# A minibinder against a Sphingobacteriaceae DUF4325 protein

Target, a DUF4325 domain-containing protein: MDLMISQVIDGNTAIAPSKGESVHEKIKQALIDQETVILDFTGMELMTTAFLNSAIGQLYAEFSTELLRDKLKIKWISQSDAVLLKKVTDTAKIYFANPADFEGNINERING

Starting binder: DDDDDDDDDDYLEFILNFTMGSLFRRGMRLAATEEERREVAALMDRVKRKVRRYARKRKLTRDNLWRAIQRFLSRDPDFNELSRLLIRLKRRRR

Predicted complex (target, then binder):
């Protein structure tokens, strides 16, 4: 299933968590239906951590990292947005996967 | 021992700064004048103060901070105004 983010949010500026929630709900439904999701970043001009935390970061509270690695694919993302997305997914993986592990390493991950 | 005031404040500040950081950097990059930079900073500061007050009053903990902050921002008038400001500044560059 191809999800073009600009079509889902009817625009090319992905700032607000509410727009991120719209994307999150479509991804979640497709994963529940056991579909592979391809997120298409074509045309995105402005994207923030707030949007990505809502759209994608929340998935790590609901689905395993292994399932998301297998079923959630990314295409046509800019280099700068890819860096931002990686920060979000790396943080979410640790934050949701093991609360004790994240808490024990919080200073090192934040870099004080 | 439940020292959740200190530990919860650490998680709160981490998530808040993590969530808002790209918004701040992009606002400062798009702003062309000191007045615009002050407007971005003022909105950012108001939003952060509201989130801190909300999270502390509700005694939010690590288990619910990530989602709760996103939901709060989705409904916050100052965050929505900051979002509209960023879009306006971005369009001016055209």
């Amino acid at each position: 299933m191809d999800l073009m983010i600009s079509q889902v949010i009817d625009g090319n500026t992905a700032i607000a968590p509410s727009k991120g929630e719209s994307v999150h709900e479509k991804i979640k439904q497709a994963l529940i239906d056991q579909e592979t999701v391809i997120l298409d970043f074509t045309g995105m001009e402005l994207m923030t951590t707030a949007f990505l935390n809502s759209a994608i970061g929340q998935l790590y509270a609901e689905f395993s990292t292994e399932l998301l690695r297998d079923k959630l694919k990314i295409k046509w993302i800019s280099q700068s947005d890819a860096v931002l997305l990686k920060k979000v997914t790396d943080t979410a993986k640790i934050y949701f996967a093991n609360p004790a592990d994240f808490e024990g390493n919080i200073n090192e991950r934040i870099n004080g | 021992d439940d020292d959740d005031d200190d530990d919860d404040d650490d998680y709160l500040e981490f998530i808040l700064n993590f969530t808002m950081g790209s918004l701040f950097r992009r606002g400062m990059r798009l702003a062309a004048t000191e007045e615009e930079r002050r407007e971005v900073a003022a909105l950012m500061d108001r939003v952060k103060r509201k989130v801190r007050r909300y999270a502390r009053k509700r005694k939010l903990t690590r288990d619910n901070l990530w989602r709760a902050i996103q939901r709060f921002l989705s409904r916050d008038p100052d965050f929505n105004e900051l979002s509209r400001l960023l879009i306006r500044l971005k369009r001016r560059r055209r």

The site is mostly helical. It includes the target's Thr49–Gln58 stretch, an aromatic patch at Tyr95, Phe96 and Phe102, and a flank around Ile15 and Pro17. All structures and binding changes here are computed, not measured. Swaps always refer to the binder, and the starting sequence serves as the working design until a mutant outranks it.

## Helix 1 and the loop

Binder Phe14 rests on target Thr91, while loop residue Arg62 hydrogen-bonds to target Tyr95 and lies against it, Pro99 and Phe102. What do p.Phe14Pro and p.Arg62Gln do?

Result: The mutant ranks lower. Gln62 keeps the hydrogen bonds but loses target Phe102, which Pro14 now touches. Glutamine's shorter reach or proline's helix distortion could be responsible.

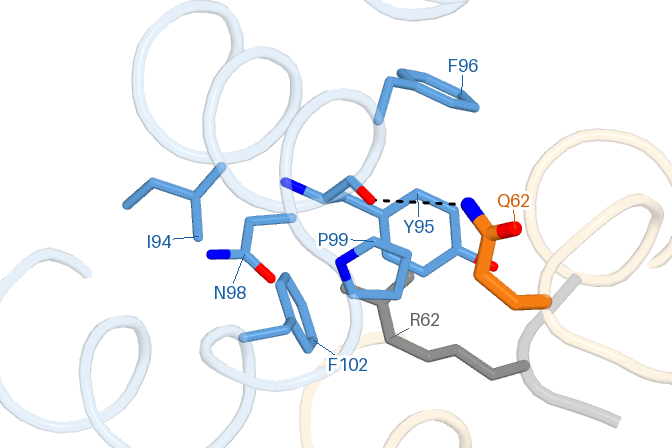
Swap p.Arg62Gln near target Tyr95 and Phe102, with the old side chain gray, the new orange and target residues blue. The close-ups each come from a single predicted structure, whose polar contacts are dashed; the text counts only contacts that most of the models share.

Binder Tyr11 contacts target Phe102 and Ile106. How does p.Tyr11Phe fare with p.Arg62Glu, at the arginine beside target Tyr95?

Result: The pair is predicted to impair binding. Phe11 has no stable contact and Glu62 keeps only its backbone hydrogen bond, suggesting poorer coverage of the aromatic patch.

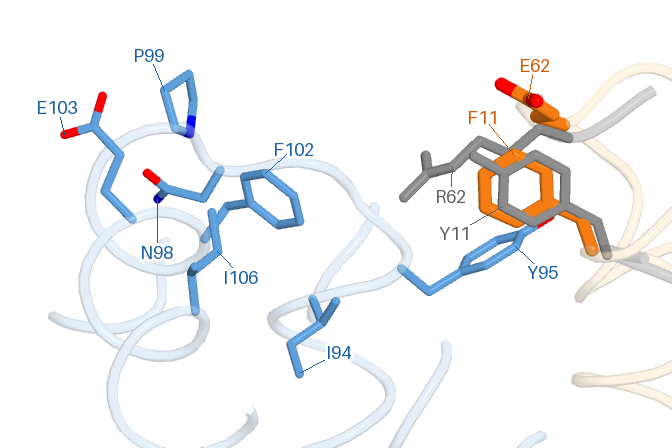
Swaps p.Tyr11Phe and p.Arg62Glu near target Tyr95, Phe102 and Ile106.

## Helix 3 and its neighbors

Binder Arg67 grazes target Gln58 and Glu62, and binder Leu73 sits on target Pro17. What follows from p.Arg67Gln and p.Leu73Pro?

Result: This mutant ranks far lower. Gln67 still brushes target Gln58, but Pro73 loses Pro17. Proline lacks a backbone NH and may disrupt the helix.

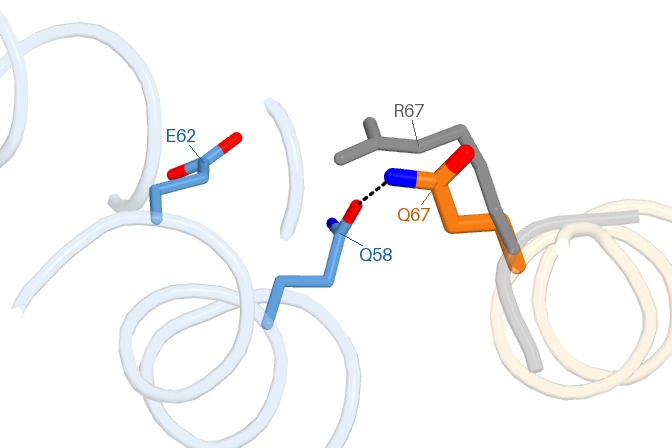
Swap p.Arg67Gln beside target Gln58 and Glu62.

Binder Trp66 hydrogen-bonds to target Asn53's backbone and nestles among Gly57, Thr91, Ala92, Tyr95 and Phe96. Binder Ser83, in helix 4, touches target Ile15. What about p.Trp66Tyr with p.Ser83Val?

Result: They are predicted to be very harmful, and no reliable complex emerges. Tyrosine may underfill the pocket, though valine could also contribute.

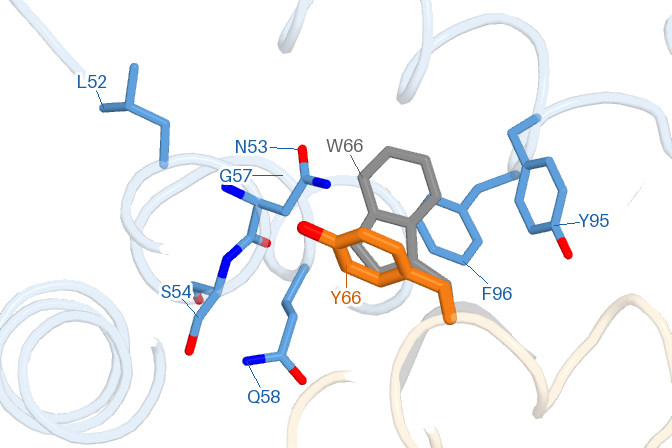
Swap p.Trp66Tyr near target Asn53 and Tyr95, overlaid on the working design's pose.

Binder Leu65 only skims target Tyr95, which binder Arg62 holds. How do p.Arg62Phe and p.Leu65Phe perform?

Result: The ranking falls steeply, and the binder's placement is uncertain. Two new rings may crowd this spot, and phenylalanine cannot supply arginine's side-chain hydrogen bond.

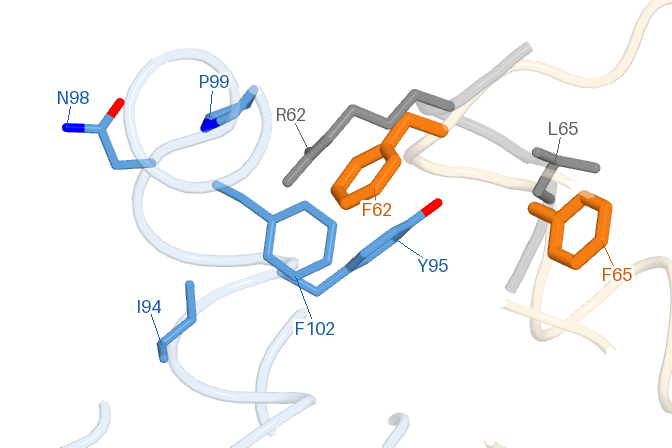
Swaps p.Arg62Phe and p.Leu65Phe near target Tyr95, overlaid on the working design's pose.

Binder Ser22, in helix 1, hydrogen-bonds to target Thr49, while binder Trp66 occupies its pocket. What happens with p.Ser22Leu and p.Trp66Thr?

Result: Predicted binding is severely impaired, with no dependable docking arrangement. Leucine lacks serine's hydroxyl, and threonine is probably too small for the pocket.

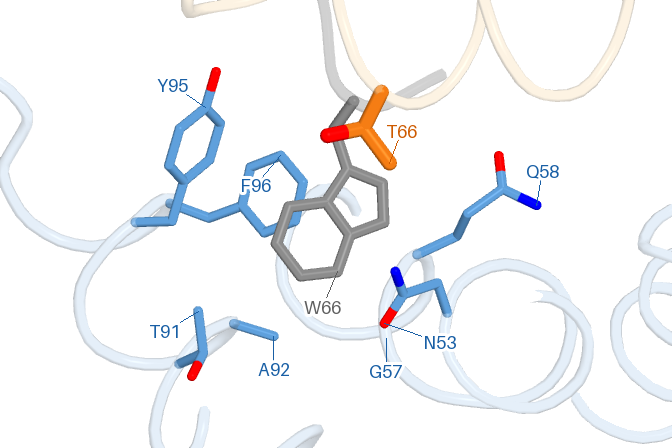
Swap p.Trp66Thr near target Asn53, Tyr95 and Phe96, overlaid on the working design's pose.

## Helices 1 and 4

Binder Phe18 contacts target Thr49, Asn53, Lys87, Val88 and Thr91. What if p.Phe18Met accompanies p.Ser22Leu, at the serine bonded to target Thr49?

Result: The mutant ranks lower. Met18 retains only target Thr91, and Leu22 leans on Thr49 and Lys87 without hydrogen bonds. The added packing apparently cannot replace a broad ring and a hydroxyl.

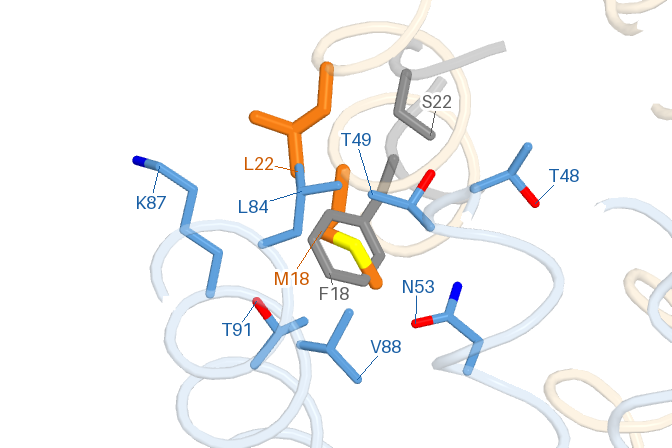
Swaps p.Phe18Met and p.Ser22Leu near target Thr49, Lys87 and Thr91.

Binder Lys90, in helix 4, touches target Glu45 and hydrogen-bonds to its backbone. What does p.Lys90His do?

Result: It ranks higher and becomes the working design. His90 lies against both target Glu45 and Leu46, so a compact ring may suit this loop better than a flexible chain.

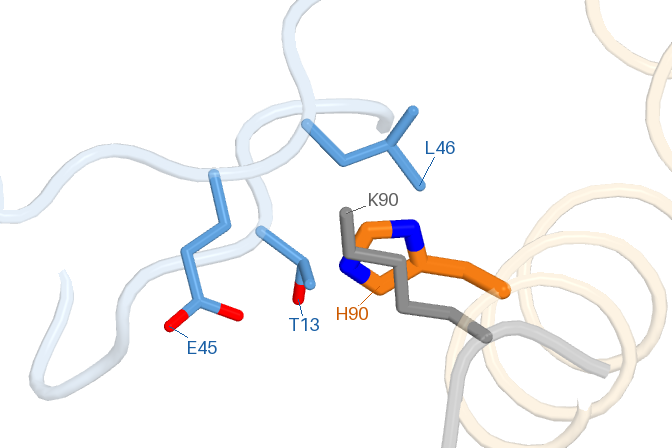
Swap p.Lys90His beside target Glu45 and Leu46.

Binder Thr19 sits against target Ala50, sharing a backbone hydrogen bond, and also bonds to target Asn53. How does p.Thr19Met fare?

Result: This single swap is predicted to be very harmful. Met19 keeps the backbone link and adds one to target Thr49, but loses the Ala50 packing and Asn53 bond. Binder Trp66 also loses its hydrogen bond, suggesting that the longer side chain unsettles its neighbors.

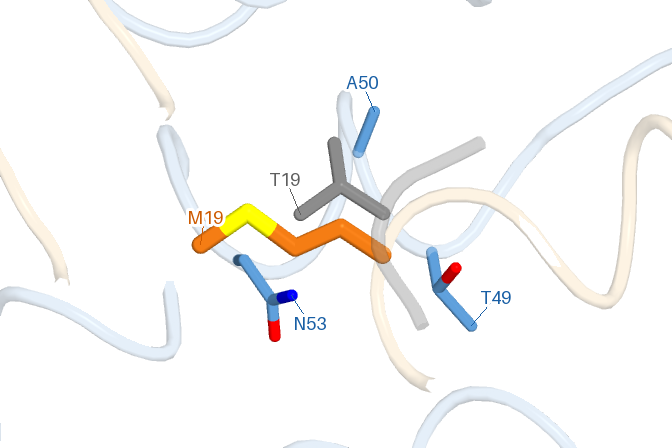
Swap p.Thr19Met among target Thr49, Ala50 and Asn53.

## The loop and the outer contacts

Binder Arg62 now hydrogen-bonds to the backbone of target Ile94 and Tyr95, and His90 covers target Glu45 and Leu46. What do p.Arg62Leu and p.His90Val do?

Result: The pair ranks lower. Leu62 packs more widely but loses the side-chain hydrogen bonds, while Val90 keeps only target Leu46. Either loss could matter.

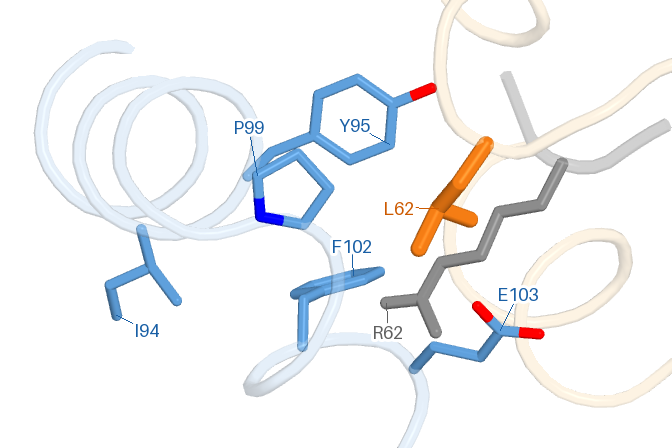
Swap p.Arg62Leu near target Ile94, Tyr95 and Phe102.

Binder Asp63, in the loop, has no lasting target contact. What is the effect of p.Asp63Glu?

Result: It is predicted to be harmless, with no clear gain, and is not kept. Glu63 also finds no partner. The salt bridge between binder Arg94 and target Glu45 disappears, apparently at little cost.

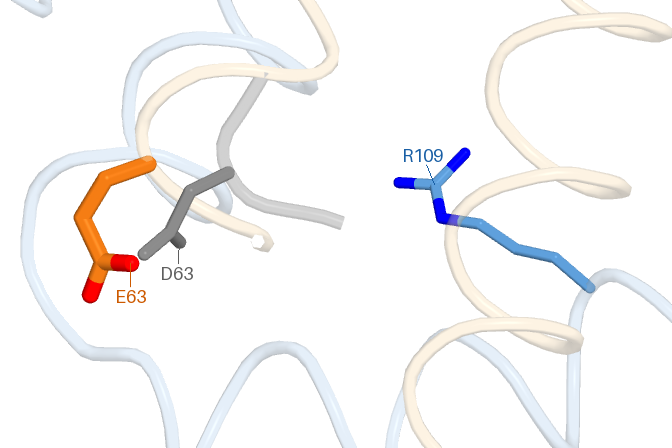
Swap p.Asp63Glu with target Arg109.

How does p.Asp63Leu, at that same unengaged position, fare with p.Leu73Gln, at the leucine on target Pro17?

Result: The mutant ranks much lower. Leu63 makes no stable contact, Gln73 scarcely reaches target Pro17, and binder Thr19 and Trp66 lose their hydrogen bonds to target Asn53. As with proline at 73, losing leucine's nonpolar contact is a plausible cause.

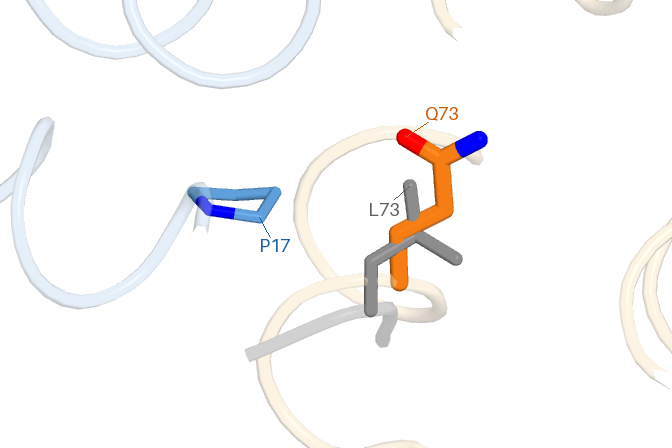
Swap p.Leu73Gln beside target Pro17.

## Across the helical face

Binder Ile15 touches target Tyr95, and binder Ile87 touches target Thr13 and Ile15. What about p.Ile15Val with p.Ile87Tyr?

Result: The ranking is essentially unchanged, and the working design stays. Val15 keeps target Tyr95, while Tyr87 keeps only Thr13. Both positions seem to allow some variation in size.

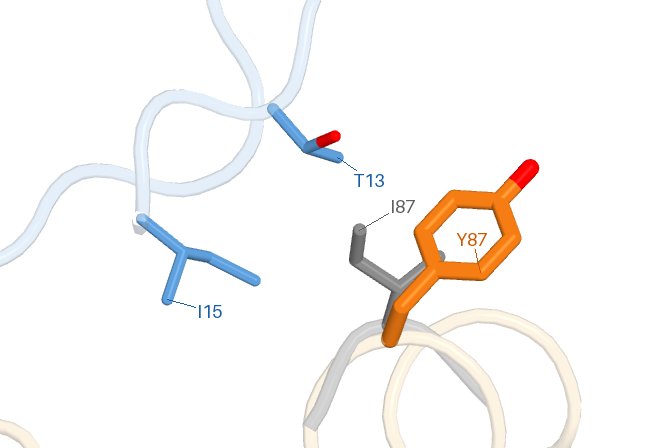
Swap p.Ile87Tyr beside target Thr13 and Ile15.

Binder Ser83 now just brushes target Ile15 and Ala16, next to Ile87's contacts. What follows from p.Ser83Phe and p.Ile87Asn?

Result: They are predicted to impair binding greatly, leaving no trustworthy placement. Phenylalanine may crowd the target loop, while asparagine gives up nonpolar surface.

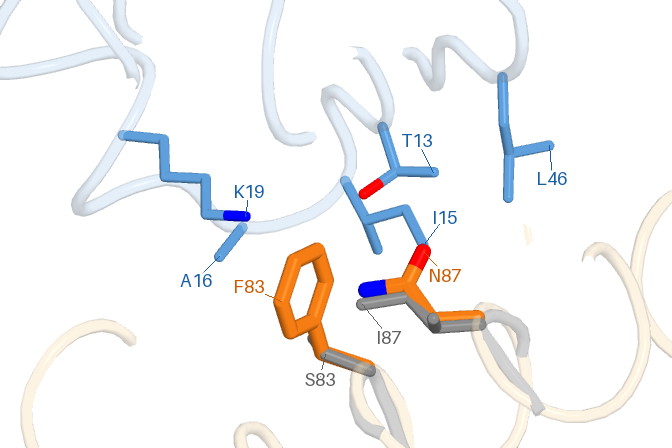
Swaps p.Ser83Phe and p.Ile87Asn near target Thr13, Ile15 and Ala16, overlaid on the working design's pose.

Binder Gln70 rests on target Ser54, one turn from Trp66 in its pocket. How do p.Trp66Phe and p.Gln70Leu perform?

Result: This mutant ranks lower. Leu70 adds target Asn53 and Gln58, but Phe66 loses Thr91, Ala92 and the hydrogen bond to Asn53. The smaller ring is the likelier cause.

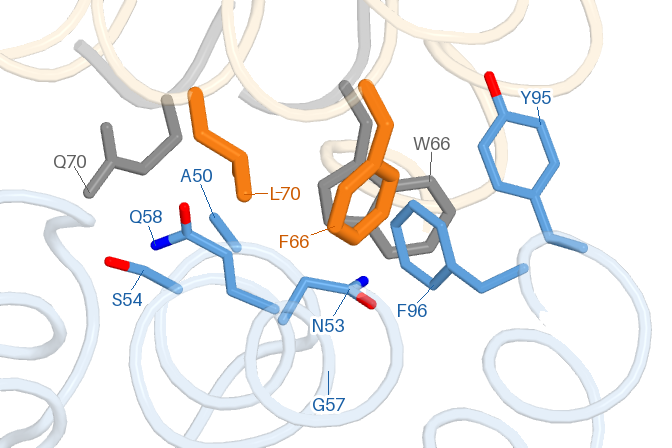
Swaps p.Trp66Phe and p.Gln70Leu near target Asn53, Ser54 and Tyr95.

Binder Tyr11 now only grazes target Tyr95, and Ser83 lightly touches target Ile15 and Ala16. What do p.Tyr11Val and p.Ser83Glu do?

Result: They are predicted to improve binding, and both enter the working design. Val11 settles against target Tyr95. Glu83 contacts target Ile15 and forms a salt bridge with Lys19, which valine and phenylalanine cannot do. Either swap may drive the gain.

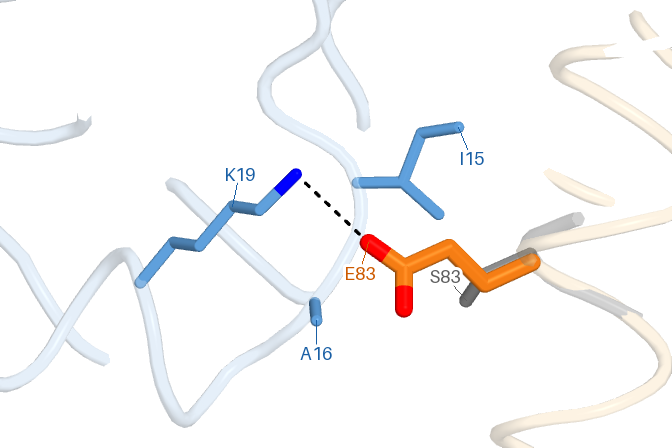
Swap p.Ser83Glu near target Ile15, Ala16 and Lys19.

Binder Ile15 lies on target Tyr95, and Gln70 on target Ser54. What happens with p.Ile15Leu and p.Gln70Leu?

Result: The mutant ranks higher and becomes the working design. Leu15 keeps target Tyr95, while Leu70 spans Pro17, Asn53, Ser54 and Gln58. That wider packing may help now that Trp66 is intact, though Leu15 could share the credit.

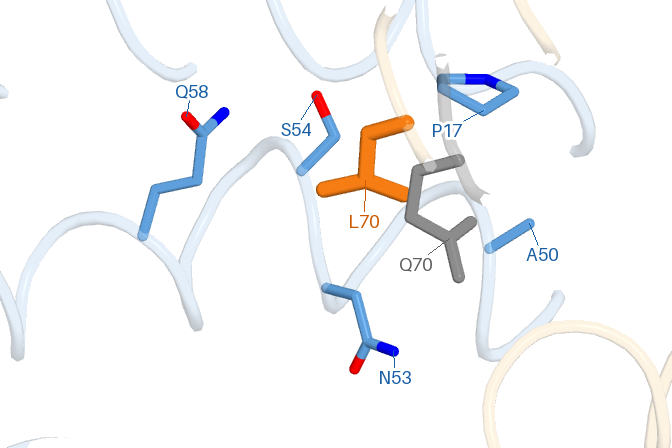
Swap p.Gln70Leu among target Pro17, Asn53, Ser54 and Gln58.

## What the target wants

The best design carries p.Tyr11Val, p.Ile15Leu, p.Gln70Leu, p.Ser83Glu and p.Lys90His. It ranks far above the start, with a confidently predicted interface.

Final binder: DDDDDDDDDDVLEFLLNFTMGSLFRRGMRLAATEEERREVAALMDRVKRKVRRYARKRKLTRDNLWRAILRFLSRDPDFNELERLLIRLHRRRR

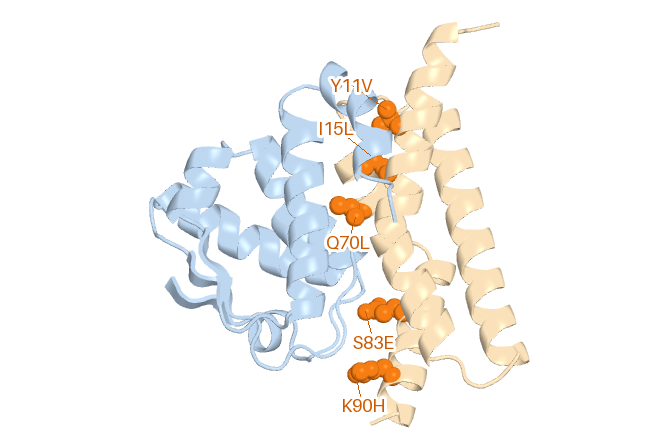
The final complex, with the target pale blue, the binder pale orange and changed side chains as orange spheres.

The predictions favor a core of large aromatics and small hydroxyl-bearing residues. Binder Trp66 fills the pocket between target Asn53 and Tyr95, binder Phe18 covers target Val88 and Thr91, and binder Thr19 and Ser22 hydrogen-bond to target Asn53 and Thr49.

Around this core, they favor aliphatic side chains at binder positions 11 and 15 against target Tyr95, and leucines at 70 and 73 over target Pro17. At the edges, binder Arg62 suits the target's Tyr95 backbone, Glu83 its Lys19, and His90 its Glu45 and Leu46.

They disfavor shrinking binder Trp66, replacing Arg62 or Leu73, putting prolines in the helices, and placing larger nonpolar residues at 19 or 22. Only the swaps at 19, 63 and 90 are tested alone, so the other preferences are inferences from paired changes.